Nanobody design against a TfoX C-terminal domain

The target is a TfoX C-terminal domain-containing protein from Bacillota, and the sequence used may be just one domain of it. The binder is a 118-residue nanobody.

Target sequence: MVELSELPNIGKVLEQELINTGTRTPTELRNVGSKAAFLRIWENDHTACLSKLCALEGAIKGIRWHDLDETKKMELKSFYQTL

Starting nanobody: QVQLVESGGGLVQAGGSLRLSCAASGSTSGIEFEGWYRQAPGKERELVAAIFIGTGITYYADSVKGRFTISRDNAKNTVYLQMNSLKPEDTAVYYCAAWDSAIAEAYWGQGTQVTVSS

The two are predicted to dock like this:
Amino acid sequence: MVELSELPNIGKVLEQELINTGTRTPTELRNVGSKAAFLRIWENDHTACLSKLCALEGAIKGIRWHDLDETKKMELKSFYQTL
Amino acid sequence: QVQLVESGGGLVQAGGSLRLSCAASGSTSGIEFEGWYRQAPGKERELVAAIFIGTGITYYADSVKGRFTISRDNAKNTVYLQMNSLKPEDTAVYYCAAWDSAIAEAYWGQGTQVTVSS
């Protein structure tokens, strides 16, 4: 059984933030996507930063967020800058 | 290129309703996210509501939850914002934006004024 905090980049704090905002499982995180899950957290806490969005994307892909390719990092930055 | 055209703004008394529309045209297949933002005089622009095209997942700012509803007509490439129970603090210029994931760019409409009188 896999909990959110067993995914890459997700510690206990981020796990709790996800659960508190309606994303409870790895399957749910994959279904809603990094951007939607991030927006849910960001509404409760506007200090949520780009690295948290990257962490969620990496978790979905099963990789460390620093291993995201540069095109994906720039995509996420562009999305984040619309907020 | 994507062009966004907003409509539906105007003057309304507190407690009233308005429906904003944002029609998208051009190369819209890469749009993943559409949102309504607002900016009141002297304030920062804020995201009010958004919809993710592929999943249909919606987002609402806490200040508008339960009063505003975002929806989309995929056949018309048009997103709507139904604004109910309007308050004077909802007075702002409302902007439609669309974010294209394929080219990592946002497109913005020119804005439509909403004025709520007390």
């Amino acid at each position: 059984m896999v909990e959110l905090s067993e995914l890459p980049n997700i510690g206990k704090v981020l796990e709790q933030e996800l659960i508190n905002t309606g994303t409870r499982t790895p399957t749910e995180l994959r279904n809603v996507g990094s951007k939607a899950a991030f927006l849910r957290i960001w509404e409760n806490d506007h200090t949520a930063c780009l690295s948290k969005l990257c962490a969620l994307e990496g978790a979905i892909k099963g990789i460390r967020w620093h291993d995201l390719d540069e095109t994906k990092k720039m995509e996420l930055k562009s999305f984040y800058q619309t907020l | 290129q994507v062009q966004l055209v907003e409509s539906g703004g105007g003057l309304v008394q507190a407690g009233g309703s308005l429906r904003l529309s944002c029609a998208a045209s051009g190369s819209t297949s890469g749009i993943e996210f559409e949102g309504w933002y607002r900016q009141a005089p002297g304030k920062e622009r804020e995201l009010v509501a958004a919809i993710f095209i592929g999943t249909g997942i919606t987002y609402y700012a806490d200040s508008v939850k339960g009063r505003f509803t975002i929806s989309r007509d995929n056949a018309k490439n048009t997103v709507y914002l139904q604004m109910n129970s309007l308050k004077p603090e909802d007075t702002a210029v409302y902007y439609c934006a669309a974010w294209d994931s394929a080219i990592a760019e946002a497109y913005w409409g020119q804005g439509t004024q909403v004025t709520v009188s007390s």

The site is mostly helical. One stretch of the target supplies Val32, Lys35, Ala36, Leu39, Trp42 and Glu43, and another supplies Glu75, Ser78, Phe79 and Thr82, so nonpolar patches lie among charged and hydroxyl groups. Numbering is sequential along each chain, with no antibody scheme applied.

All structures and binding outcomes here are computed predictions, with no measured affinities behind them. Each variant carries one or two swaps in the binder and is compared with the reference, the best design up to that point.

1. S101L changes a CDR3 serine that only grazes target Glu75. The variant is predicted to bind worse. Leucine reaches target Lys35, Ser78 and Phe79, and its backbone hydrogen-bonds to Ser78. These added contacts do not explain the loss, and the starting design remains the reference.

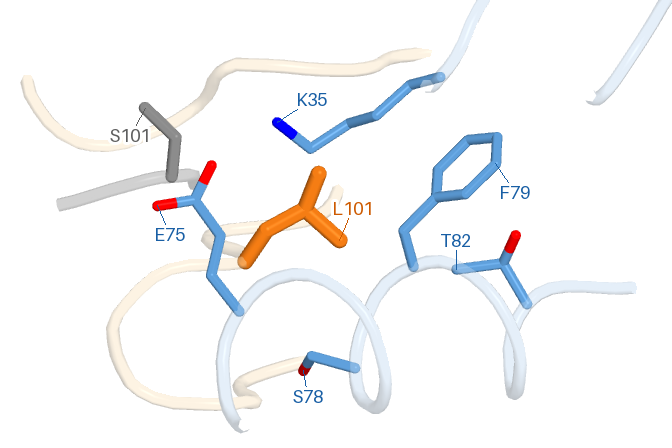
S101L near target Lys35, Glu75, Ser78 and Phe79, with the old side chain gray, the new one orange and target residues blue, as in all close-ups. The close-ups each come from a single predicted structure, whose polar contacts are dashed; the discussion ignores those that don't recur across predictions.

2. Y59I replaces a CDR2 tyrosine that lies against target Leu39 and Glu43 and hydrogen-bonds to the latter. The result is a large predicted gain, and this variant becomes the reference. Isoleucine touches both residues without the hydrogen bond. In the framework, binder Leu47 gains contact with target Trp42, while binder Tyr37 loses a hydrogen bond to target Thr82 and binder Asp62 stops resting against Glu43. A compact nonpolar side chain may let this version of the binder seat better.

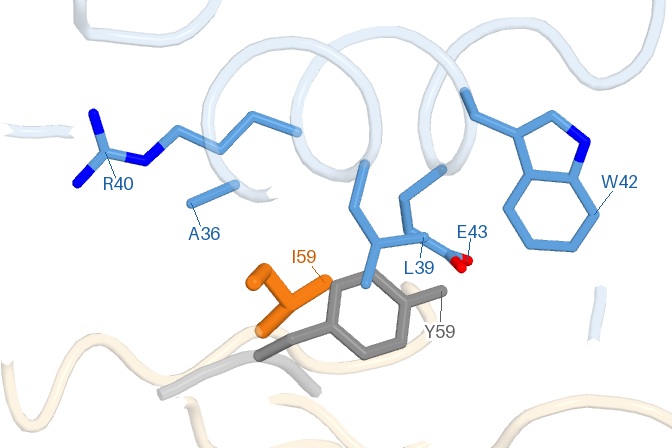
Y59I beside target Leu39, Trp42 and Glu43.

3. F33Y/I57F alters a CDR1 phenylalanine touching target Leu39 and Phe79, and a CDR2 isoleucine touching target Val32 and Ala36. The pair is computed to be strongly unfavorable. No reliable binding arrangement emerges, so new contacts cannot be described. Both swaps add bulk at nonpolar contacts, and either could be responsible.

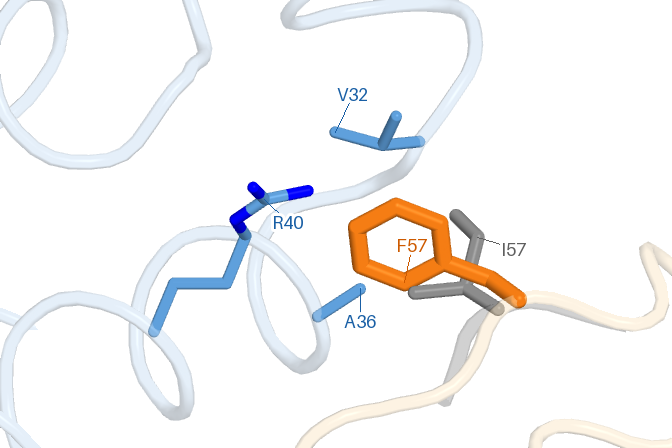
I57F with target Val32, Ala36 and Arg40.

4. A106V enlarges a CDR3 alanine at the edge of target Thr82. A predicted loss follows. Valine makes fuller contact with Thr82, and binder Tyr37 regains its hydrogen bond there. Both changes look helpful, so the contacts leave the outcome unexplained.

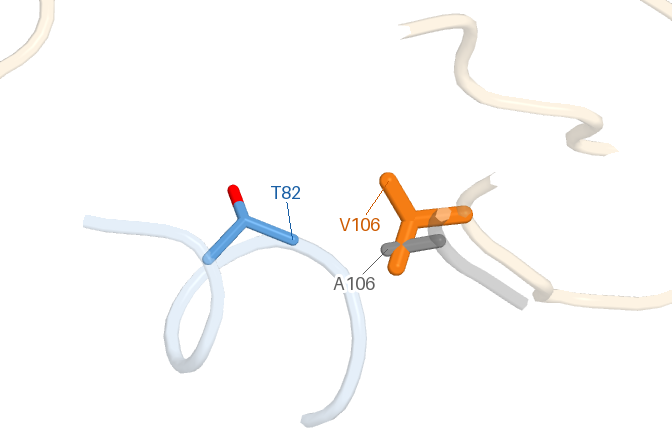
A106V next to target Thr82.

5. F33D/I59F replaces the ring against target Leu39 and Phe79, and the isoleucine against target Leu39 and Glu43. This variant is predicted to bind far worse. Binder Phe59 keeps the same partners, but Asp33 gives up the nonpolar contacts for a salt bridge to target Lys35, close to the like-charged target Glu75. Binder Glu32 loses its own bridge to Lys35. The new acid may merely displace an existing partner while adding repulsion, though the swap at 59 could also contribute.

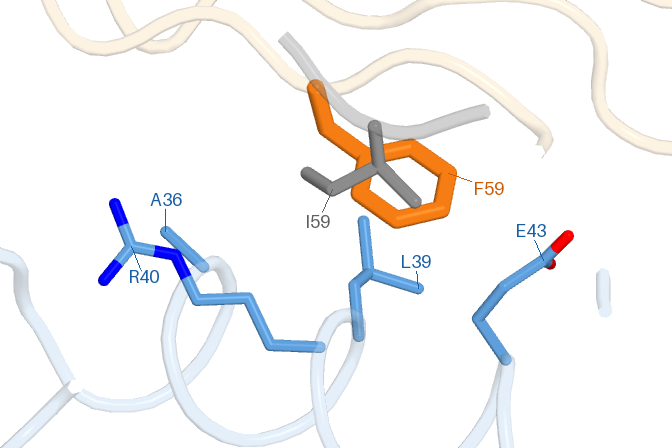
I59F among target Ala36, Leu39, Arg40 and Glu43.

6. E32L/F33Y changes neighbors in CDR1: the glutamate that forms a salt bridge with target Lys35 near target Glu75, and the phenylalanine on target Leu39 and Phe79. The predicted loss is large, and the model cannot place the binder with confidence. Leucine cannot form the salt bridge, a plausible cost, but its effect cannot be separated from the tyrosine's.

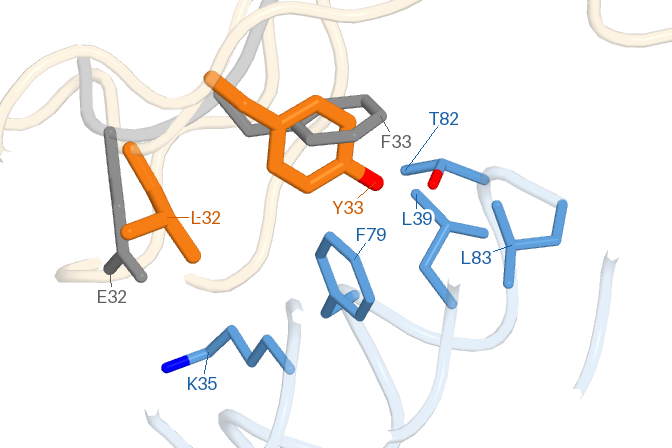
E32L/F33Y laid onto the earlier design's pose, with target Lys35, Leu39 and Phe79.

7. F33W/S101A enlarges the ring contacting target Leu39 and Phe79 and trims the serine that brushes target Glu75. Together they are computed to be very unfavorable. Tryptophan keeps both partners, while alanine has no lasting contact with the target. So little changes that the cause is unclear, although the larger ring may fit poorly.

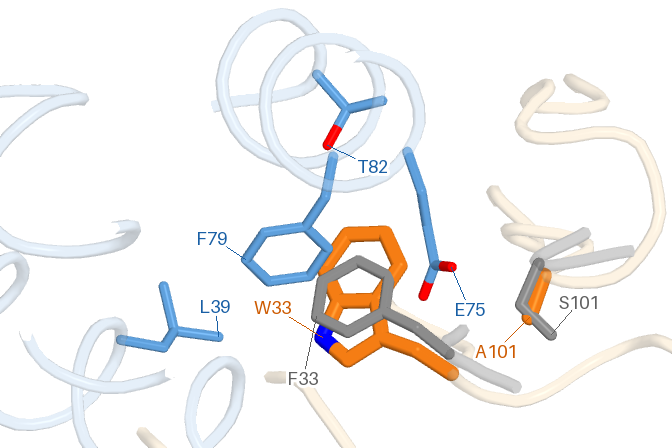
F33W/S101A with target Leu39, Glu75, Phe79 and Thr82.

8. F33Y/I59M adds a hydroxyl to the ring on target Leu39 and Phe79, and replaces the isoleucine on target Leu39 and Glu43. Binding is predicted to be much worse. Methionine preserves the contacts at 59, whereas tyrosine retains Phe79 but loses Leu39. Every variant with binder Tyr33 has fared badly, suggesting a poor fit on this nonpolar patch, but it has always come with another swap.

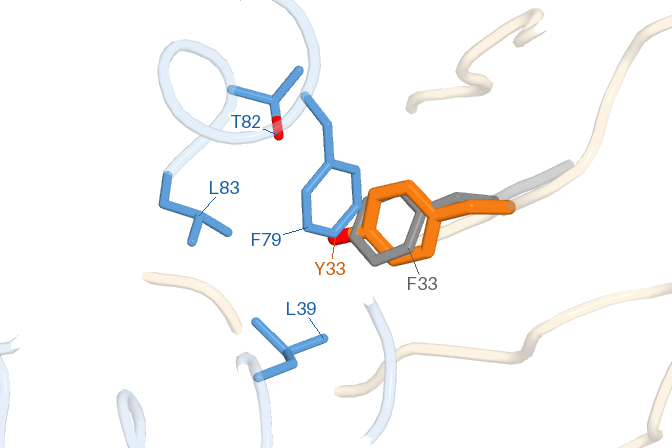
F33Y with target Leu39, Phe79, Thr82 and Leu83.

9. I57S/I59V shrinks two CDR2 isoleucines, the first against target Val32 and Ala36, the second against target Leu39 and Glu43. A large predicted loss results. Serine only skims its surroundings, and valine touches Leu39 and target Arg40 but no longer Glu43. Binder Phe33 also loses Leu39, binder Leu47 loses target Trp42, and binder Trp99 loses its hydrogen bond to target Ser78. Removing this much nonpolar surface probably loosens the wider interface.

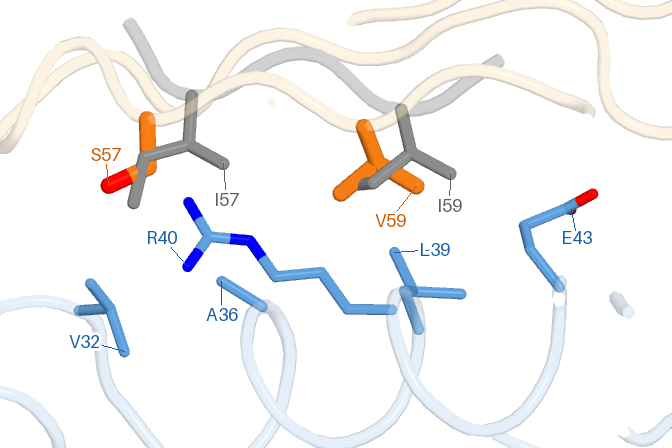
I57S/I59V with target Val32, Ala36, Leu39, Arg40 and Glu43.

10. F33V/W99F shrinks the ring on target Leu39 and Phe79, along with a CDR3 tryptophan that spans target Lys35, Glu75, Ser78, Phe79 and Thr82 and hydrogen-bonds to Ser78. The variant is predicted to bind better and becomes the reference, carrying both swaps forward with Y59I. Binder Val33 touches only Phe79, and binder Phe99 keeps the tryptophan's contacts except Thr82 and the hydrogen bond. Binder Tyr37 recovers its hydrogen bond to Thr82 and binder Ala104 meets Glu75, while binder Leu47 leaves Leu39 and binder Phe52 leaves Phe79. Less crowding around Phe79 may explain the gain, but neither swap can be credited alone.

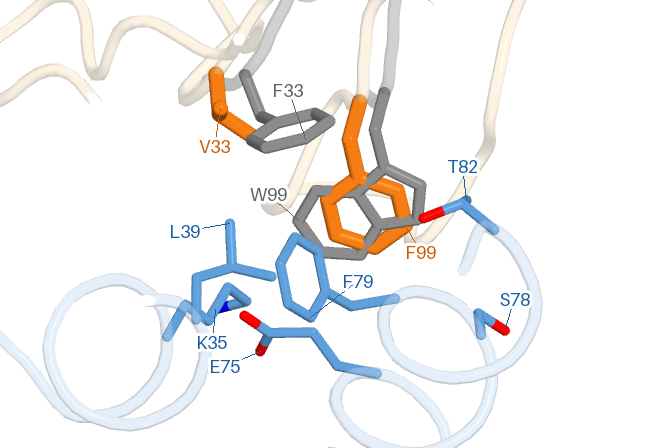
F33V/W99F with target Lys35, Leu39, Glu75, Ser78, Phe79 and Thr82.

11. F52S removes a CDR2 ring that covers target Lys35, Ala36 and Leu39. This single swap is computed to be highly unfavorable, leaving no dependable model of the complex. A small polar serine cannot cover the same surface, so the ring is likely an important anchor.

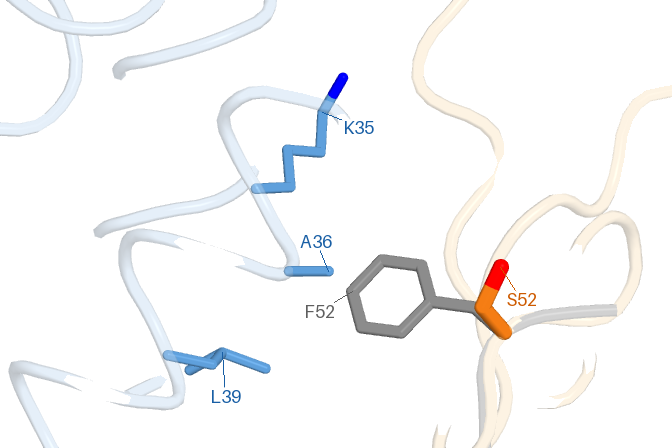
F52S laid onto the earlier design's pose, with target Lys35, Ala36 and Leu39.

12. S101F/A104I enlarges two CDR3 residues, a serine lightly touching target Lys35 and Glu75 and an alanine resting on Glu75. The outcome is a large predicted loss. Binder Phe101 spreads over target Lys35, Glu75, Ser78, Phe79 and Thr82, and Ile104 meets Ser78. However, binder Val33 loses Phe79, and binder Tyr37 loses close contact and a hydrogen bond with Thr82. The added bulk seems to gain its contacts at the expense of established ones.

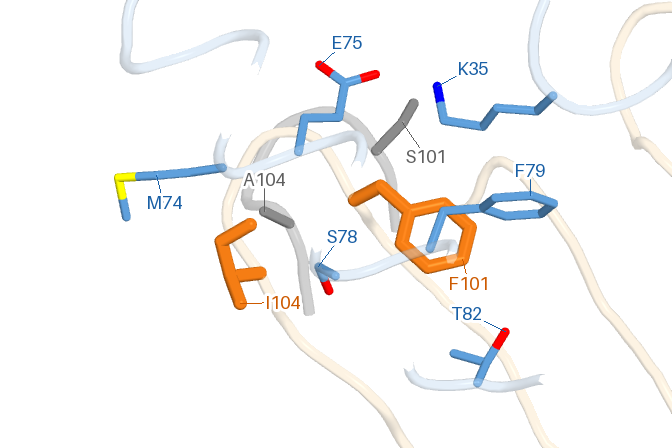
S101F/A104I with target Lys35, Glu75, Ser78, Phe79 and Thr82.

13. V33M lengthens the CDR1 side chain that touches target Phe79. The variant is predicted to bind far worse, and its position on the target is uncertain. Methionine is also nonpolar, so shape probably matters: this reference may suit a short branched group better than a long flexible one.

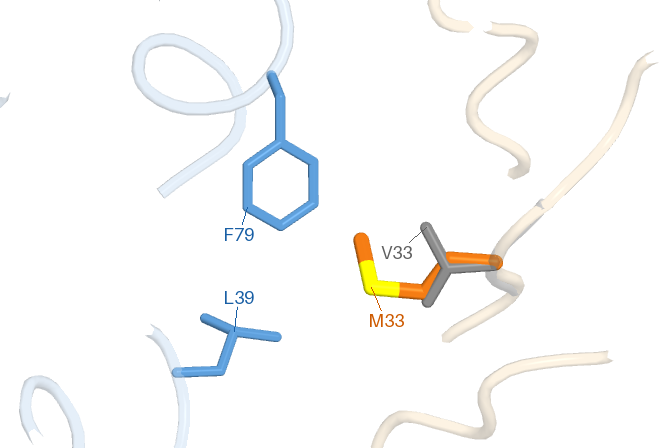
V33M laid onto the earlier design's pose, with target Leu39 and Phe79.

14. A50M extends a CDR2 alanine that makes only faint contact with target Leu39. The swap is computed to be strongly unfavorable. Methionine reaches target Phe79, and binder Ile59 adds contact with target Arg40. The contacts show no obvious penalty, though crowding near Phe79 is possible.

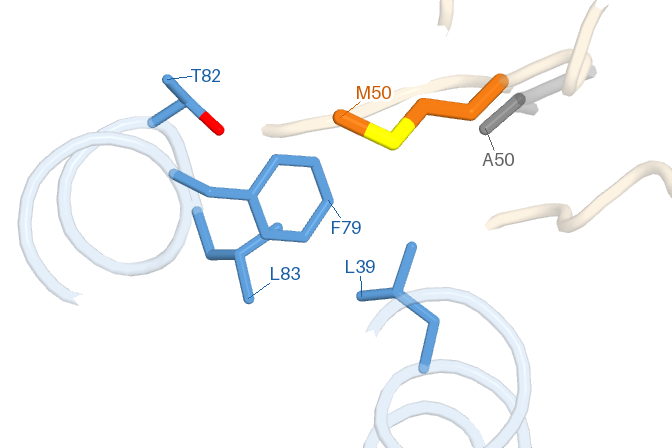
A50M with target Leu39, Phe79, Thr82 and Leu83.

15. V33W/T55L replaces the valine on target Phe79 and a CDR2 threonine that grazes target Asn31. Again the predicted loss is large. Tryptophan still touches just Phe79, leucine settles against Asn31, and binder Ile59 picks up target Arg40. The big ring finds no new partner and may be hard to accommodate, but the leucine could share the blame.

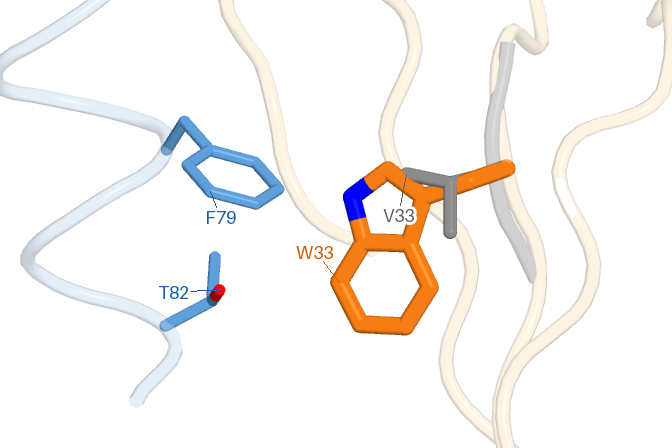
V33W with target Phe79 and Thr82.

16. F52Y/I59Y puts tyrosines in place of the ring over target Lys35, Ala36 and Leu39 and the isoleucine on target Leu39 and Glu43. The pair is predicted to bind much worse, with no trustworthy placement. Since the starting design binds in the model with Tyr59, suspicion falls on the added hydroxyl at 52, which may suit that largely nonpolar contact poorly.

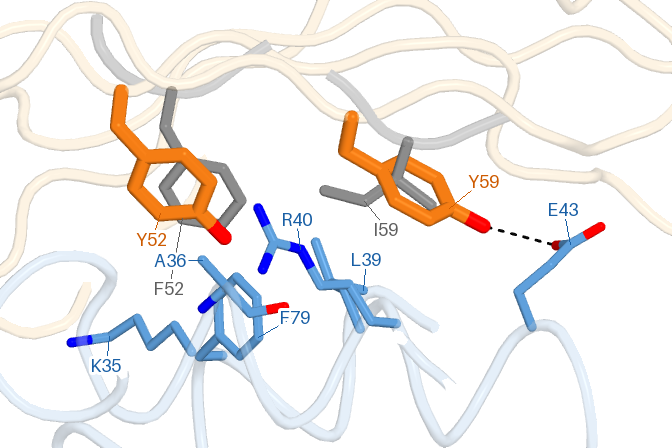
F52Y/I59Y laid onto the earlier design's pose, with target Lys35, Ala36, Leu39 and Glu43.

17. I59Y/S101E changes the isoleucine on target Leu39 and Glu43 and the serine that brushes target Lys35 and Glu75. This combination is computed to be unfavorable. Tyrosine keeps both partners, hydrogen-bonds to Glu43 and reaches target Trp42, which binder Leu47 loses. Glutamate forms a salt bridge with Lys35 but also presses against Glu75, so repulsion may outweigh the attraction.

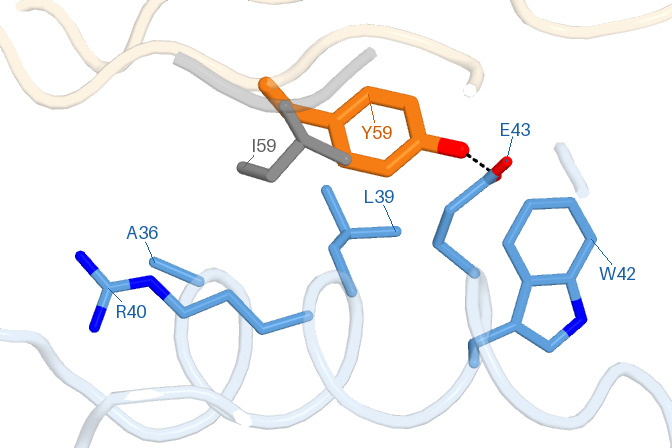
I59Y with target Leu39, Trp42 and Glu43.

18. I59Y/I103V pairs the same swap at the Leu39 and Glu43 contact with a trim to a CDR3 isoleucine that has no stable target contact. Predicted binding is essentially unchanged, and the reference stays. Tyrosine again touches target Leu39, Trp42 and Glu43, with the hydrogen bond, while valine stays clear of the target. Binder Asp62 gains contact with Glu43 and binder Ile57 loses target Ala36. This points to Glu101 as the likelier problem in variant 17, and suggests that isoleucine's earlier advantage depends on the surrounding residues.

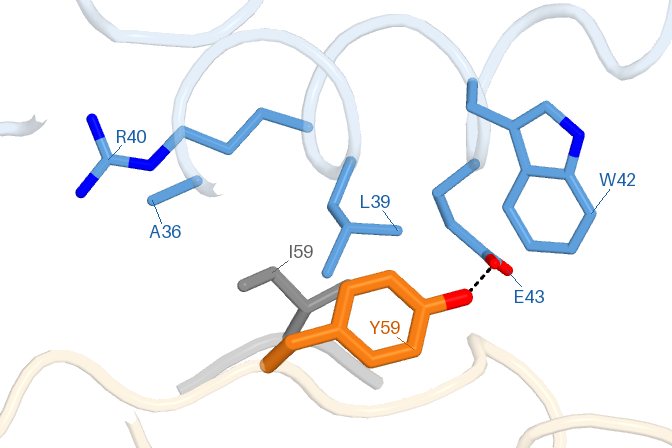
I59Y with target Ala36, Leu39, Arg40, Trp42 and Glu43.

19. E32F/I57K replaces the glutamate paired with target Lys35 and the isoleucine against target Val32 and Ala36. A large predicted loss follows, and the model settles on no convincing complex. One swap removes a salt bridge and the other puts a charge on a nonpolar patch, so either could account for it.

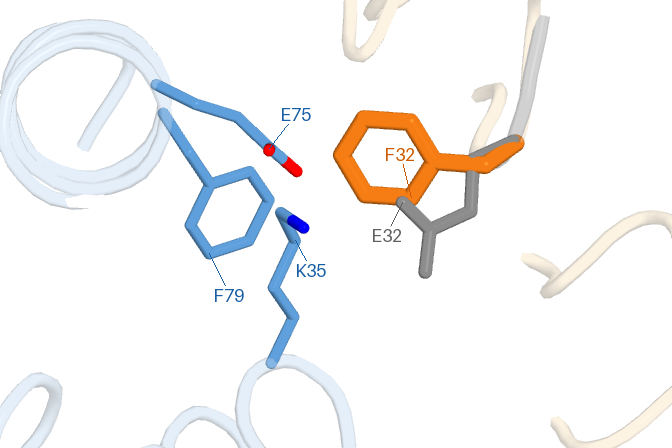
E32F laid onto the earlier design's pose, with target Lys35, Glu75 and Phe79.

The best design overall is variant 10, which carries F33V/Y59I/W99F. It is predicted to bind far better than the starting nanobody, and its interface is modelled with confidence.

Final sequence: QVQLVESGGGLVQAGGSLRLSCAASGSTSGIEVEGWYRQAPGKERELVAAIFIGTGITIYADSVKGRFTISRDNAKNTVYLQMNSLKPEDTAVYYCAAFDSAIAEAYWGQGTQVTVSS

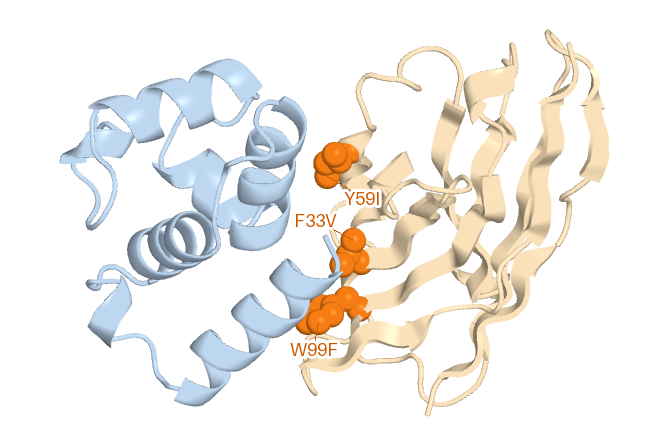
The final complex, with the target pale blue, the binder pale orange and side chains that differ from the start shown as orange spheres.

The predictions favor a binder that covers the nonpolar surface around target Leu39 and Phe79 with side chains of well-matched size. Binder Phe52 lies over target Lys35, Ala36 and Leu39, and Ile57 covers target Val32 and Ala36. Around target Phe79, the favored combination is a small branched valine at 33 with phenylalanine at 99. Position 59 faces target Leu39 and Glu43 and is best served by isoleucine, although tyrosine looks comparable once Val33 and Phe99 are present.

The favored design also keeps binder Glu32 paired with target Lys35, though that glutamate was never swapped alone. The framework contributes through Tyr37 hydrogen-bonding to target Thr82, Leu47 against target Trp42, and a backbone hydrogen bond between Asp62 and target Glu43.

The predictions disfavor serine at 52, methionine at 33, and added bulk at 50, 101 and 106. On the weaker evidence of paired swaps, they also argue against polar residues at 57, tyrosine or tryptophan at 33, and further acids near target Glu75. On this surface, extra contacts often accompany worse predicted binding, and fit appears to matter more.